Reshaping a minibinder against a bacterial DUF4143 protein

Our target was a bacterial DUF4143 domain-containing protein, possibly just one domain of it. The site combined a helix face with the edge of a neighbouring strand.

The target sequence: MDLPPNQSPFLWEPIKTGKSNKQQLTTEKGEWFGKAFEYFILMEILAYNSYNEVDFDINFWRTKSGLEVDFILDGGEVAIETKGSPQVHKRDLLPLNAFIEEYSPQNTIVVCNEREERVYQNIRILLWRKFLRDLWQGKIIR

The starting minibinder: MDLEDRFVFILVLQGLKKLARETGENFSLKFRKDGTYVIKFSDGSERTFTREEAKKYAEELLQ

A model of the two together, with the target as the first chain:
């Protein structure tokens, strides 16, 4: 079922009014969009696990330097970062690279808004629609 | 895991991430088939919550 056009999961907070400062509005929208994108992906992962009656666990992992990976699943074998941007840069991959170096997970993914799927240093960089298709086909979490 | 369980899970996860960033500790969060939430902390301690207990705990963390 498609979401209604005015209920995008990426826009959870009303746009502020009464402010003419475009920079302020753009920053606030960006923060909410990023949070909404992350939650949207997590809700889909939780729905997949609930539907398939799979035990679910998530680990939080943070380095001393402050690098975090959004979702570490399947006992540490699946690592997922979300970037609700149309371009993923090398610096965006630093948290996953750090995690790969320490734990060598079987599946490392950036879920993003880039149109074309690509692989960079064993990290799959996937458009969110492709990620969801793979998820529901059982290709991400068994 | 019904829809309310999923929303509670997300709320708990956000609270735990906030706590972890403040304390420097890592964690594991699990949802069991019996409807309970299990949190394991880096010191090896483990806490088990019902849905209502988990929601209350998350609200306290997010204050």
């Amino acid at each position: 079922m498609d979401l209604p056009p005015n209920q995008s999961p990426f826009l959870w907070e009303p746009i502020k009014t009464g402010k003419s400062n475009k920079q302020q509005l753009t920053t606030e929208k960006g923060e909410w969009f990023g949070k909404a994108f992350e939650y949207f992906i997590l809700m889909e992962i939780l729905a997949y696990n609930s539907y398939n009656e799979v035990d679910f666990d998530i680990n939080f992992w943070r380095t001393k330097s402050g690098l975090e990976v959004d979702f570490i699943l399947d006992g540490g074998e699946v690592a997922i970062e979300t970037k609700g941007s149309p371009q993923v840069h090398k610096r965006d991959l630093l948290p996953l690279n750090a995690f790969i170096e320490e734990y060598s997970p079987q599946n490392t993914i950036v879920v993003c808004n880039e149109r074309e799927e690509r692989v960079y240093q064993n990290i799959r960089i996937l458009l969110w629609r492709k990620f969801l298709r793979d998820l529901w086909q059982g290709k991400i979490i068994r | 895991m019904d829809l309310e369980d999923r929303f509670v899970f997300i709320l708990v996860l956000q609270g735990l991430k906030k706590l972890a960033r403040e304390t420097g500790e890592n964690f594991s969060l699990k949802f069991r088939k019996d409807g309970t939430y299990v949190i394991k902390f880096s010191d090896g301690s483990e806490r088990t919550f019902t849905r209502e207990e988990a929601k209350k705990y998350a609200e306290e963390l997010l204050q």

The binder laid its first helix across target Tyr39, Leu42, Met43 and Leu46, and paired its first strand with the target backbone from Phe56 to Phe60. Nobody measured binding here; every structure and outcome was computed. Each variant was built on the best design so far, and all replacements were in the binder.

We began with Arg21 to Glu, Leu29 to His and Lys30 to Tyr, a much weaker predicted hit than the start. Arg21 had formed a salt bridge with target Glu68, while Leu29 and Lys30 had met target Ile58 and Asp57. The charge reversal may have repelled Glu68, but no reliable pose emerged to show it.

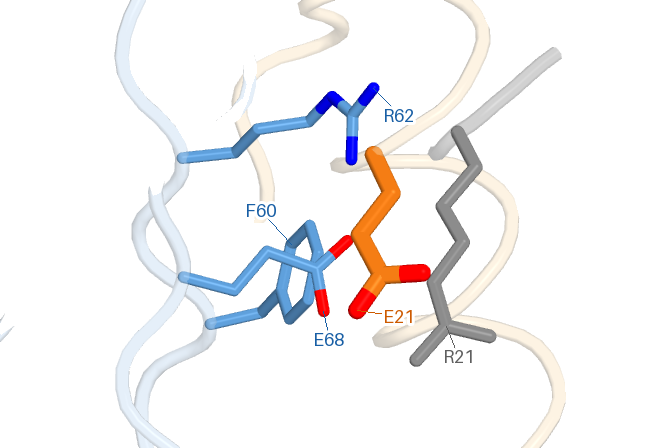
Arg21 to Glu laid onto the earlier pose near target Phe60, Arg62 and Glu68, with the old side chain gray, the new orange and target residues blue. Each close-up shows one of several predicted models, with close polar atoms joined by dashes; the text follows the consensus of the predictions, so the two can differ.

According to the prediction, the variant with Leu3 to Ile, Glu25 to Ser and Phe27 to Tyr bound worse than the start. The first two positions had hardly engaged the target. Phe27, though, had packed against target Phe60 and paired with its backbone. Tyrosine only grazed it, suggesting a loosened strand.

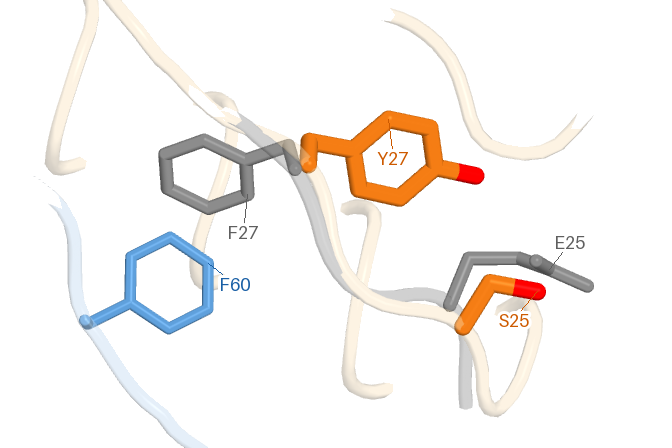
Phe27 to Tyr and Glu25 to Ser, with target Phe60.

Following Lys17 to His and Lys30 to Arg, predicted binding was severely impaired, and the binder could not be placed with confidence. Lys17 had formed a salt bridge with target Glu38 and a hydrogen bond to the Asp70 backbone. Histidine, shorter and mostly uncharged, was probably a poor substitute.

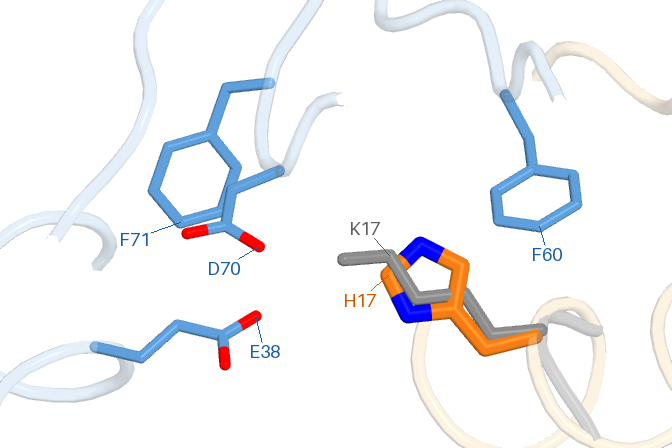
Lys17 to His laid onto the earlier pose, with target Glu38, Phe60, Asp70 and Phe71.

The binder with Glu25 to Asp and Leu29 to Gln badly underperformed the start in the prediction. Gln29 kept the backbone pairing with target Ile58, but binder Leu13 lost its packing there, and binder Asn26 left target Phe60. Perhaps position 29 needed a hydrophobic side chain to support its neighbours.

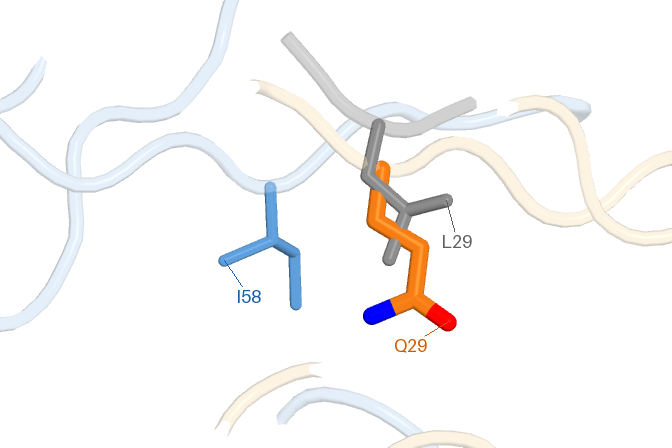
Leu29 to Gln, with target Ile58.

Ile10 to Met with Leu13 to Lys gave a far weaker predicted hit. Met10 kept most of isoleucine's packing but lost target Leu46. Lys13 traded target Ile58 for Leu42, Phe60, Phe71 and a salt bridge with Glu38. Burying a charge among those oily groups may have cost more than the bridge returned.

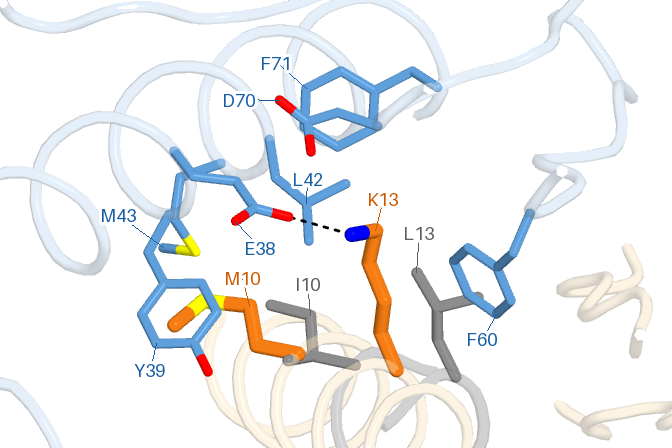
Ile10 to Met and Leu13 to Lys, with target Glu38, Tyr39, Leu42, Met43, Phe60 and Phe71.

The variant with Phe27 to Tyr and Lys33 to Glu was predicted to bind much worse, and had no dependable pose. Lys33 had lain at the fringe of target Glu53 and Asp55, which might repel a glutamate. Tyrosine at 27 had also now accompanied two losses.

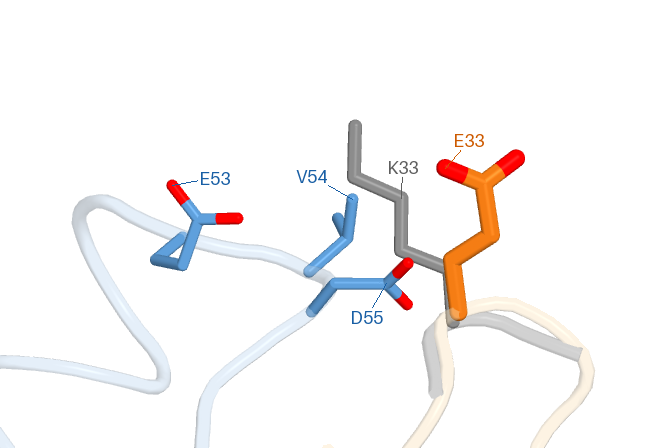
Lys33 to Glu, with target Glu53, Val54 and Asp55.

After Ile10 to Tyr, Arg21 to Gly and Asn26 to Trp, modelled binding fell sharply and the placement became uncertain. Tyrosine may have crowded the target helix where isoleucine had fitted. The other replacements removed the arginine that bridged to target Glu68 and the asparagine that bonded to the target's Arg62 backbone.

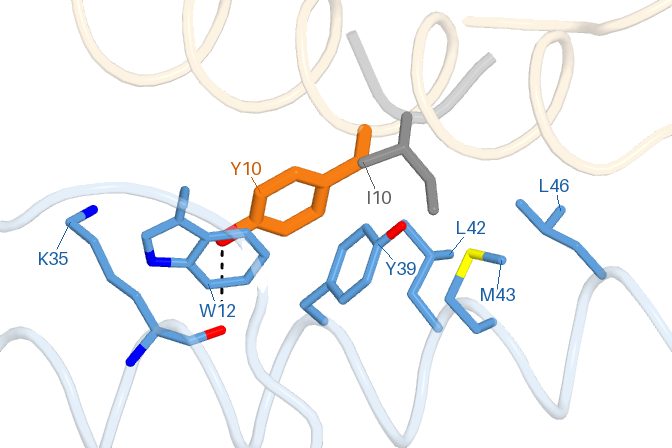
Ile10 to Tyr, with target Trp12, Lys35, Tyr39, Leu42, Met43 and Leu46.

The binder with Arg6 to Lys and Gln14 to Met was predicted to underperform the start. Lys6 still lay against target Met43 and Leu46 but missed Ala47. Met14 kept glutamine's packing on target Tyr39 without its hydrogen bond. Either loss could have mattered.

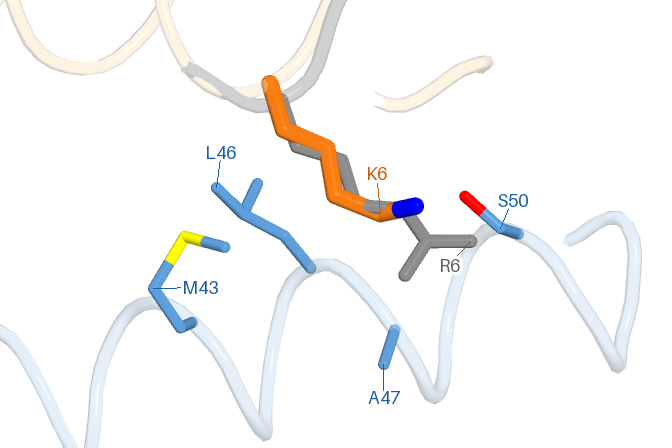
Arg6 to Lys, with target Met43, Leu46, Ala47 and Ser50.

Phe9 to Ile, Leu13 to His and Leu29 to Arg made a much weaker predicted hit. The pose shifted: position 9 left target Phe56 and Ile58 for Leu42 and Met43, and His13 left Ile58 and hydrogen-bonded to target Glu38. Arg29 kept the backbone pairing, but the binder helix seemed to have lost its hold on the target strand.

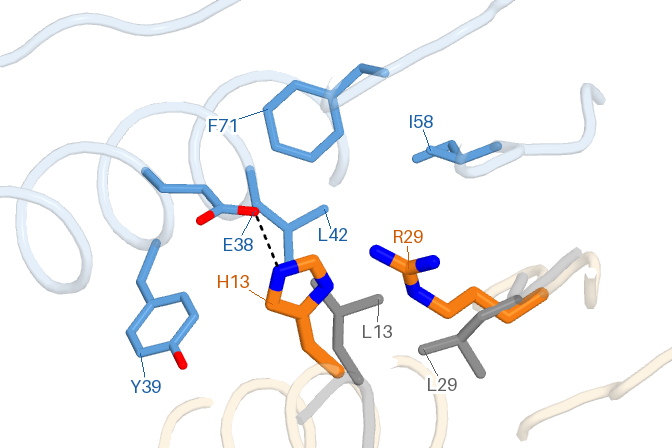
Leu13 to His and Leu29 to Arg, the old binder laid onto the new pose, with target Glu38, Tyr39, Leu42, Ile58 and Phe71.

According to the model, the variant with Ile10 to Leu and Arg21 to Glu bound worse than the start. Leucine, branching farther from the backbone, lost target Met43 and Leu46. Glu21 gave up the bridge to target Glu68 and only brushed Arg62, so the reversed charge found no new partner.

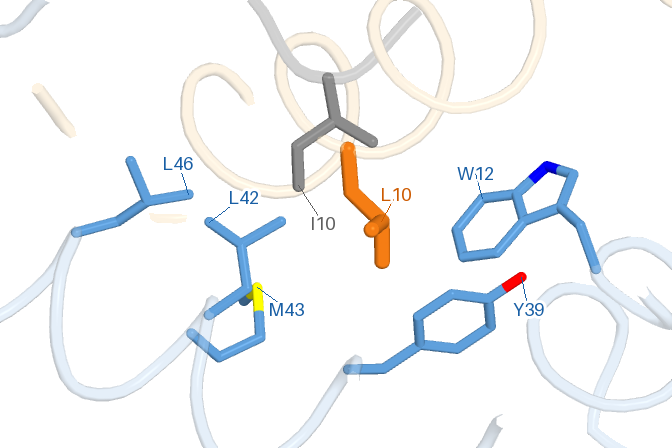
Ile10 to Leu, with target Trp12, Tyr39, Leu42, Met43 and Leu46.

Following Phe7 to Arg, Phe9 to Tyr and Leu13 to Phe, the complex showed improved predicted binding, and all three were carried forward. Arg7 largely let go of target Met43, while Tyr9 preserved the aromatic packing. Phe13 kept target Ile58 and added Leu42 and Phe71, plausibly filling that hydrophobic patch better. Binder Lys17 gained a bridge to target Asp70, although binder Phe31 lost its backbone pairing.

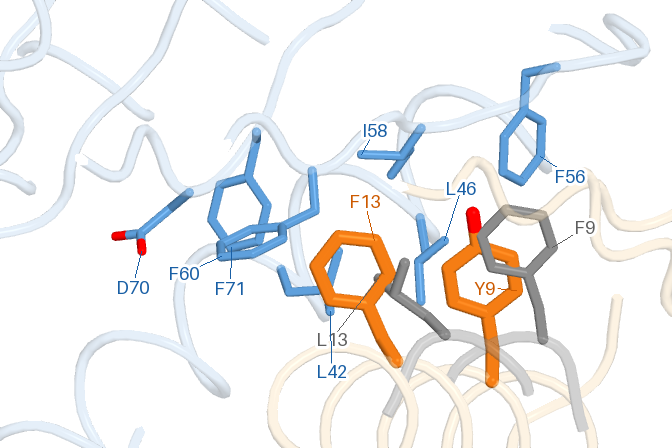
Phe9 to Tyr and Leu13 to Phe, with target Leu42, Leu46, Phe56, Ile58, Phe60 and Phe71.

The binder with Glu22 to Lys and Phe31 to His was predicted to outbind the best design so far, and both were kept. Position 22 made no lasting contact either way. His31 restored the backbone pairing with target Phe56, a possible source of the gain, though why histidine helped was unclear.

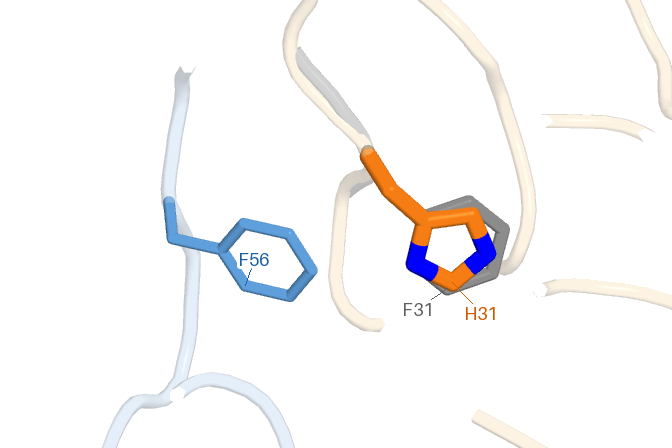
Phe31 to His, with target Phe56.

Tyr9 to Ser with Lys17 to Tyr was a far weaker predicted hit than the best design so far, with no trustworthy pose. Serine was presumably too small to span target Leu46, Phe56 and Ile58 as the ring had. A neutral Tyr17 could not replace the salt bridges to target Glu38 and Asp70.

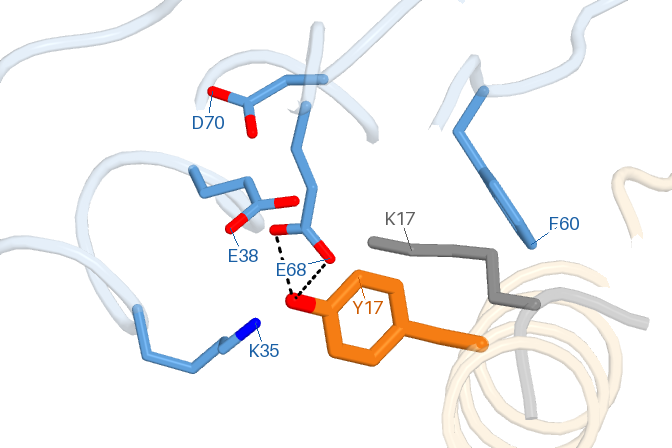
Lys17 to Tyr, with target Lys35, Glu38, Phe60, Glu68 and Asp70.

The variant with Phe13 to Gln and Leu29 to Arg was expected to bind much worse. Where phenylalanine had nestled against target Leu42, Ile58, Phe60 and Phe71, glutamine merely skimmed them. Arg29 rearranged the hydrogen bonds along the strand. Polar side chains again seemed ill suited to these positions.

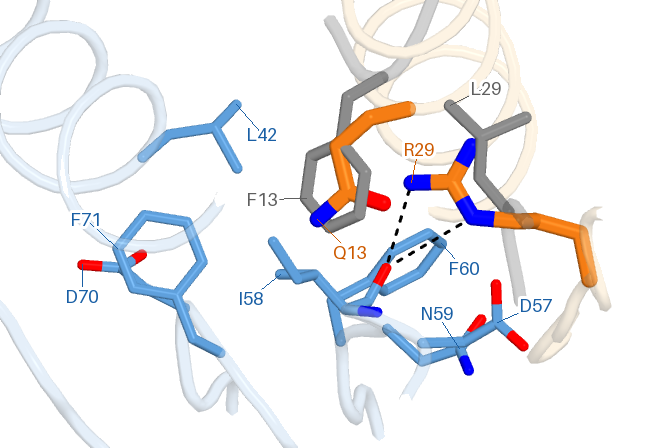
Phe13 to Gln and Leu29 to Arg, with target Leu42, Ile58, Asn59, Phe60 and Phe71.

With Tyr9 to Arg and Phe13 to Trp, predicted binding dropped steeply. Arg9 abandoned target Phe56 and Ile58. Trp13 hydrogen-bonded to target Glu38 but lost Phe60, and binder Met1 came off the target helix. Tryptophan may have been too bulky, and new salt bridges elsewhere did not compensate.

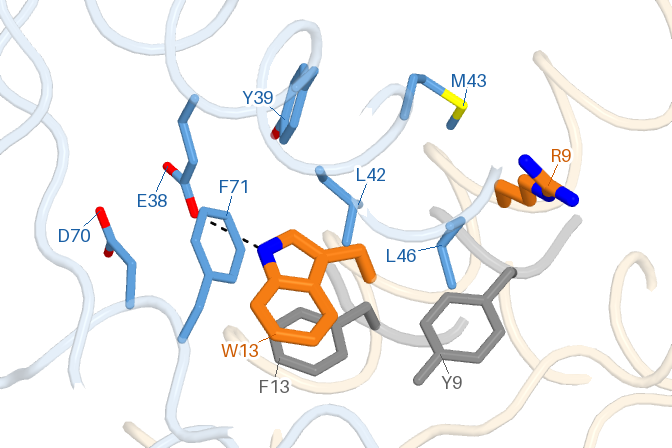
Phe13 to Trp and Tyr9 to Arg, with target Glu38, Tyr39, Leu42, Met43, Leu46 and Phe71.

The binder with Ile10 to Val and Leu29 to Met outbound the best design so far in the prediction, and both were retained. Each preserved its predecessor's contacts, so the explanation was not obvious. The smaller valine may have let the helix settle: binder Arg7 now packed against target Met43, and binder Gln14 moved its hydrogen bond from target Tyr39 to the Lys35 backbone.

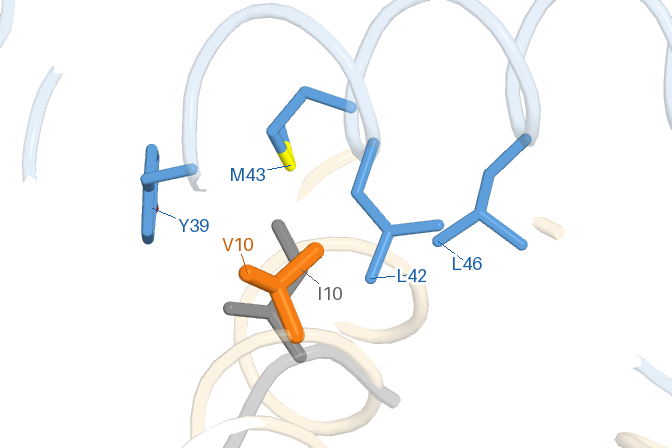
Ile10 to Val, with target Tyr39, Leu42, Met43 and Leu46.

Arg6 to Pro, Phe27 to Arg and Leu62 to Met gave a much weaker predicted hit, and the pose moved. Proline, which tends to disrupt helices, lost most of arginine's packing on the target helix. Arg27 lost the backbone pairing and firm contact with target Phe60. Position 62 stayed outside the interface.

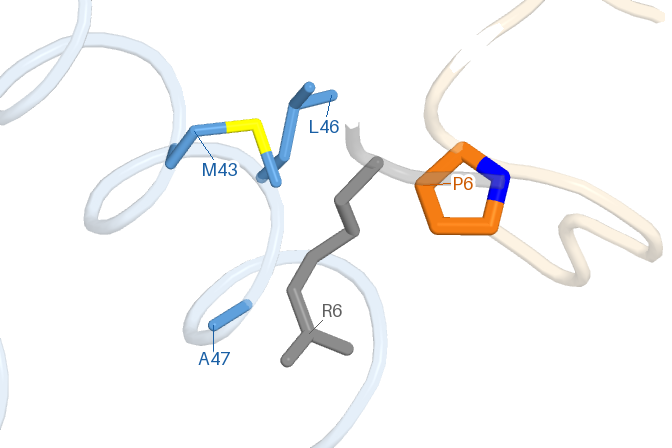
Arg6 to Pro, with target Met43, Leu46 and Ala47.

The best design overall carried Arg7, Tyr9, Val10, Phe13, Lys22, Met29 and His31. It was predicted to bind far better than the start, with a confidently modelled interface, although His31's backbone pairing did not persist.

Its sequence: MDLEDRRVYVLVFQGLKKLARKTGENFSMKHRKDGTYVIKFSDGSERTFTREEAKKYAEELLQ

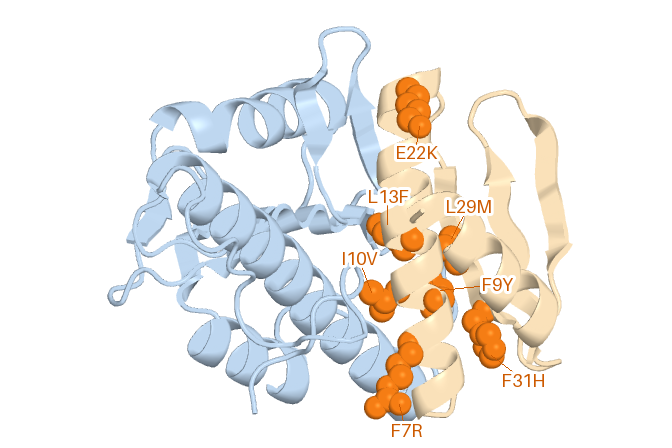
The final complex, target pale blue and binder pale orange, with side chains that differ from the start as orange spheres.

So what did this target want? Replacements always came in groups, so these preferences were inferences. The predictions favored a hydrophobic centre: an aromatic ring at binder position 9 against target Leu46 and Ile58, a compact valine at 10 against target Tyr39, Leu42 and Met43, and phenylalanine at 13 against target Leu42, Ile58, Phe60 and Phe71. They favored backbone pairing with the target strand, with phenylalanine at 27 and a hydrophobic residue such as methionine at 29.

Around that centre, they favored keeping binder Lys17 for target Glu38 and Asp70, Arg21 for target Glu68, and Arg6 and Gln14 along the target helix. They disfavored serine, isoleucine or arginine at 9, leucine or longer side chains at 10, polar residues or tryptophan at 13, tyrosine or arginine at 27, polar residues at 29, and losing the positive charge at 17 or 21.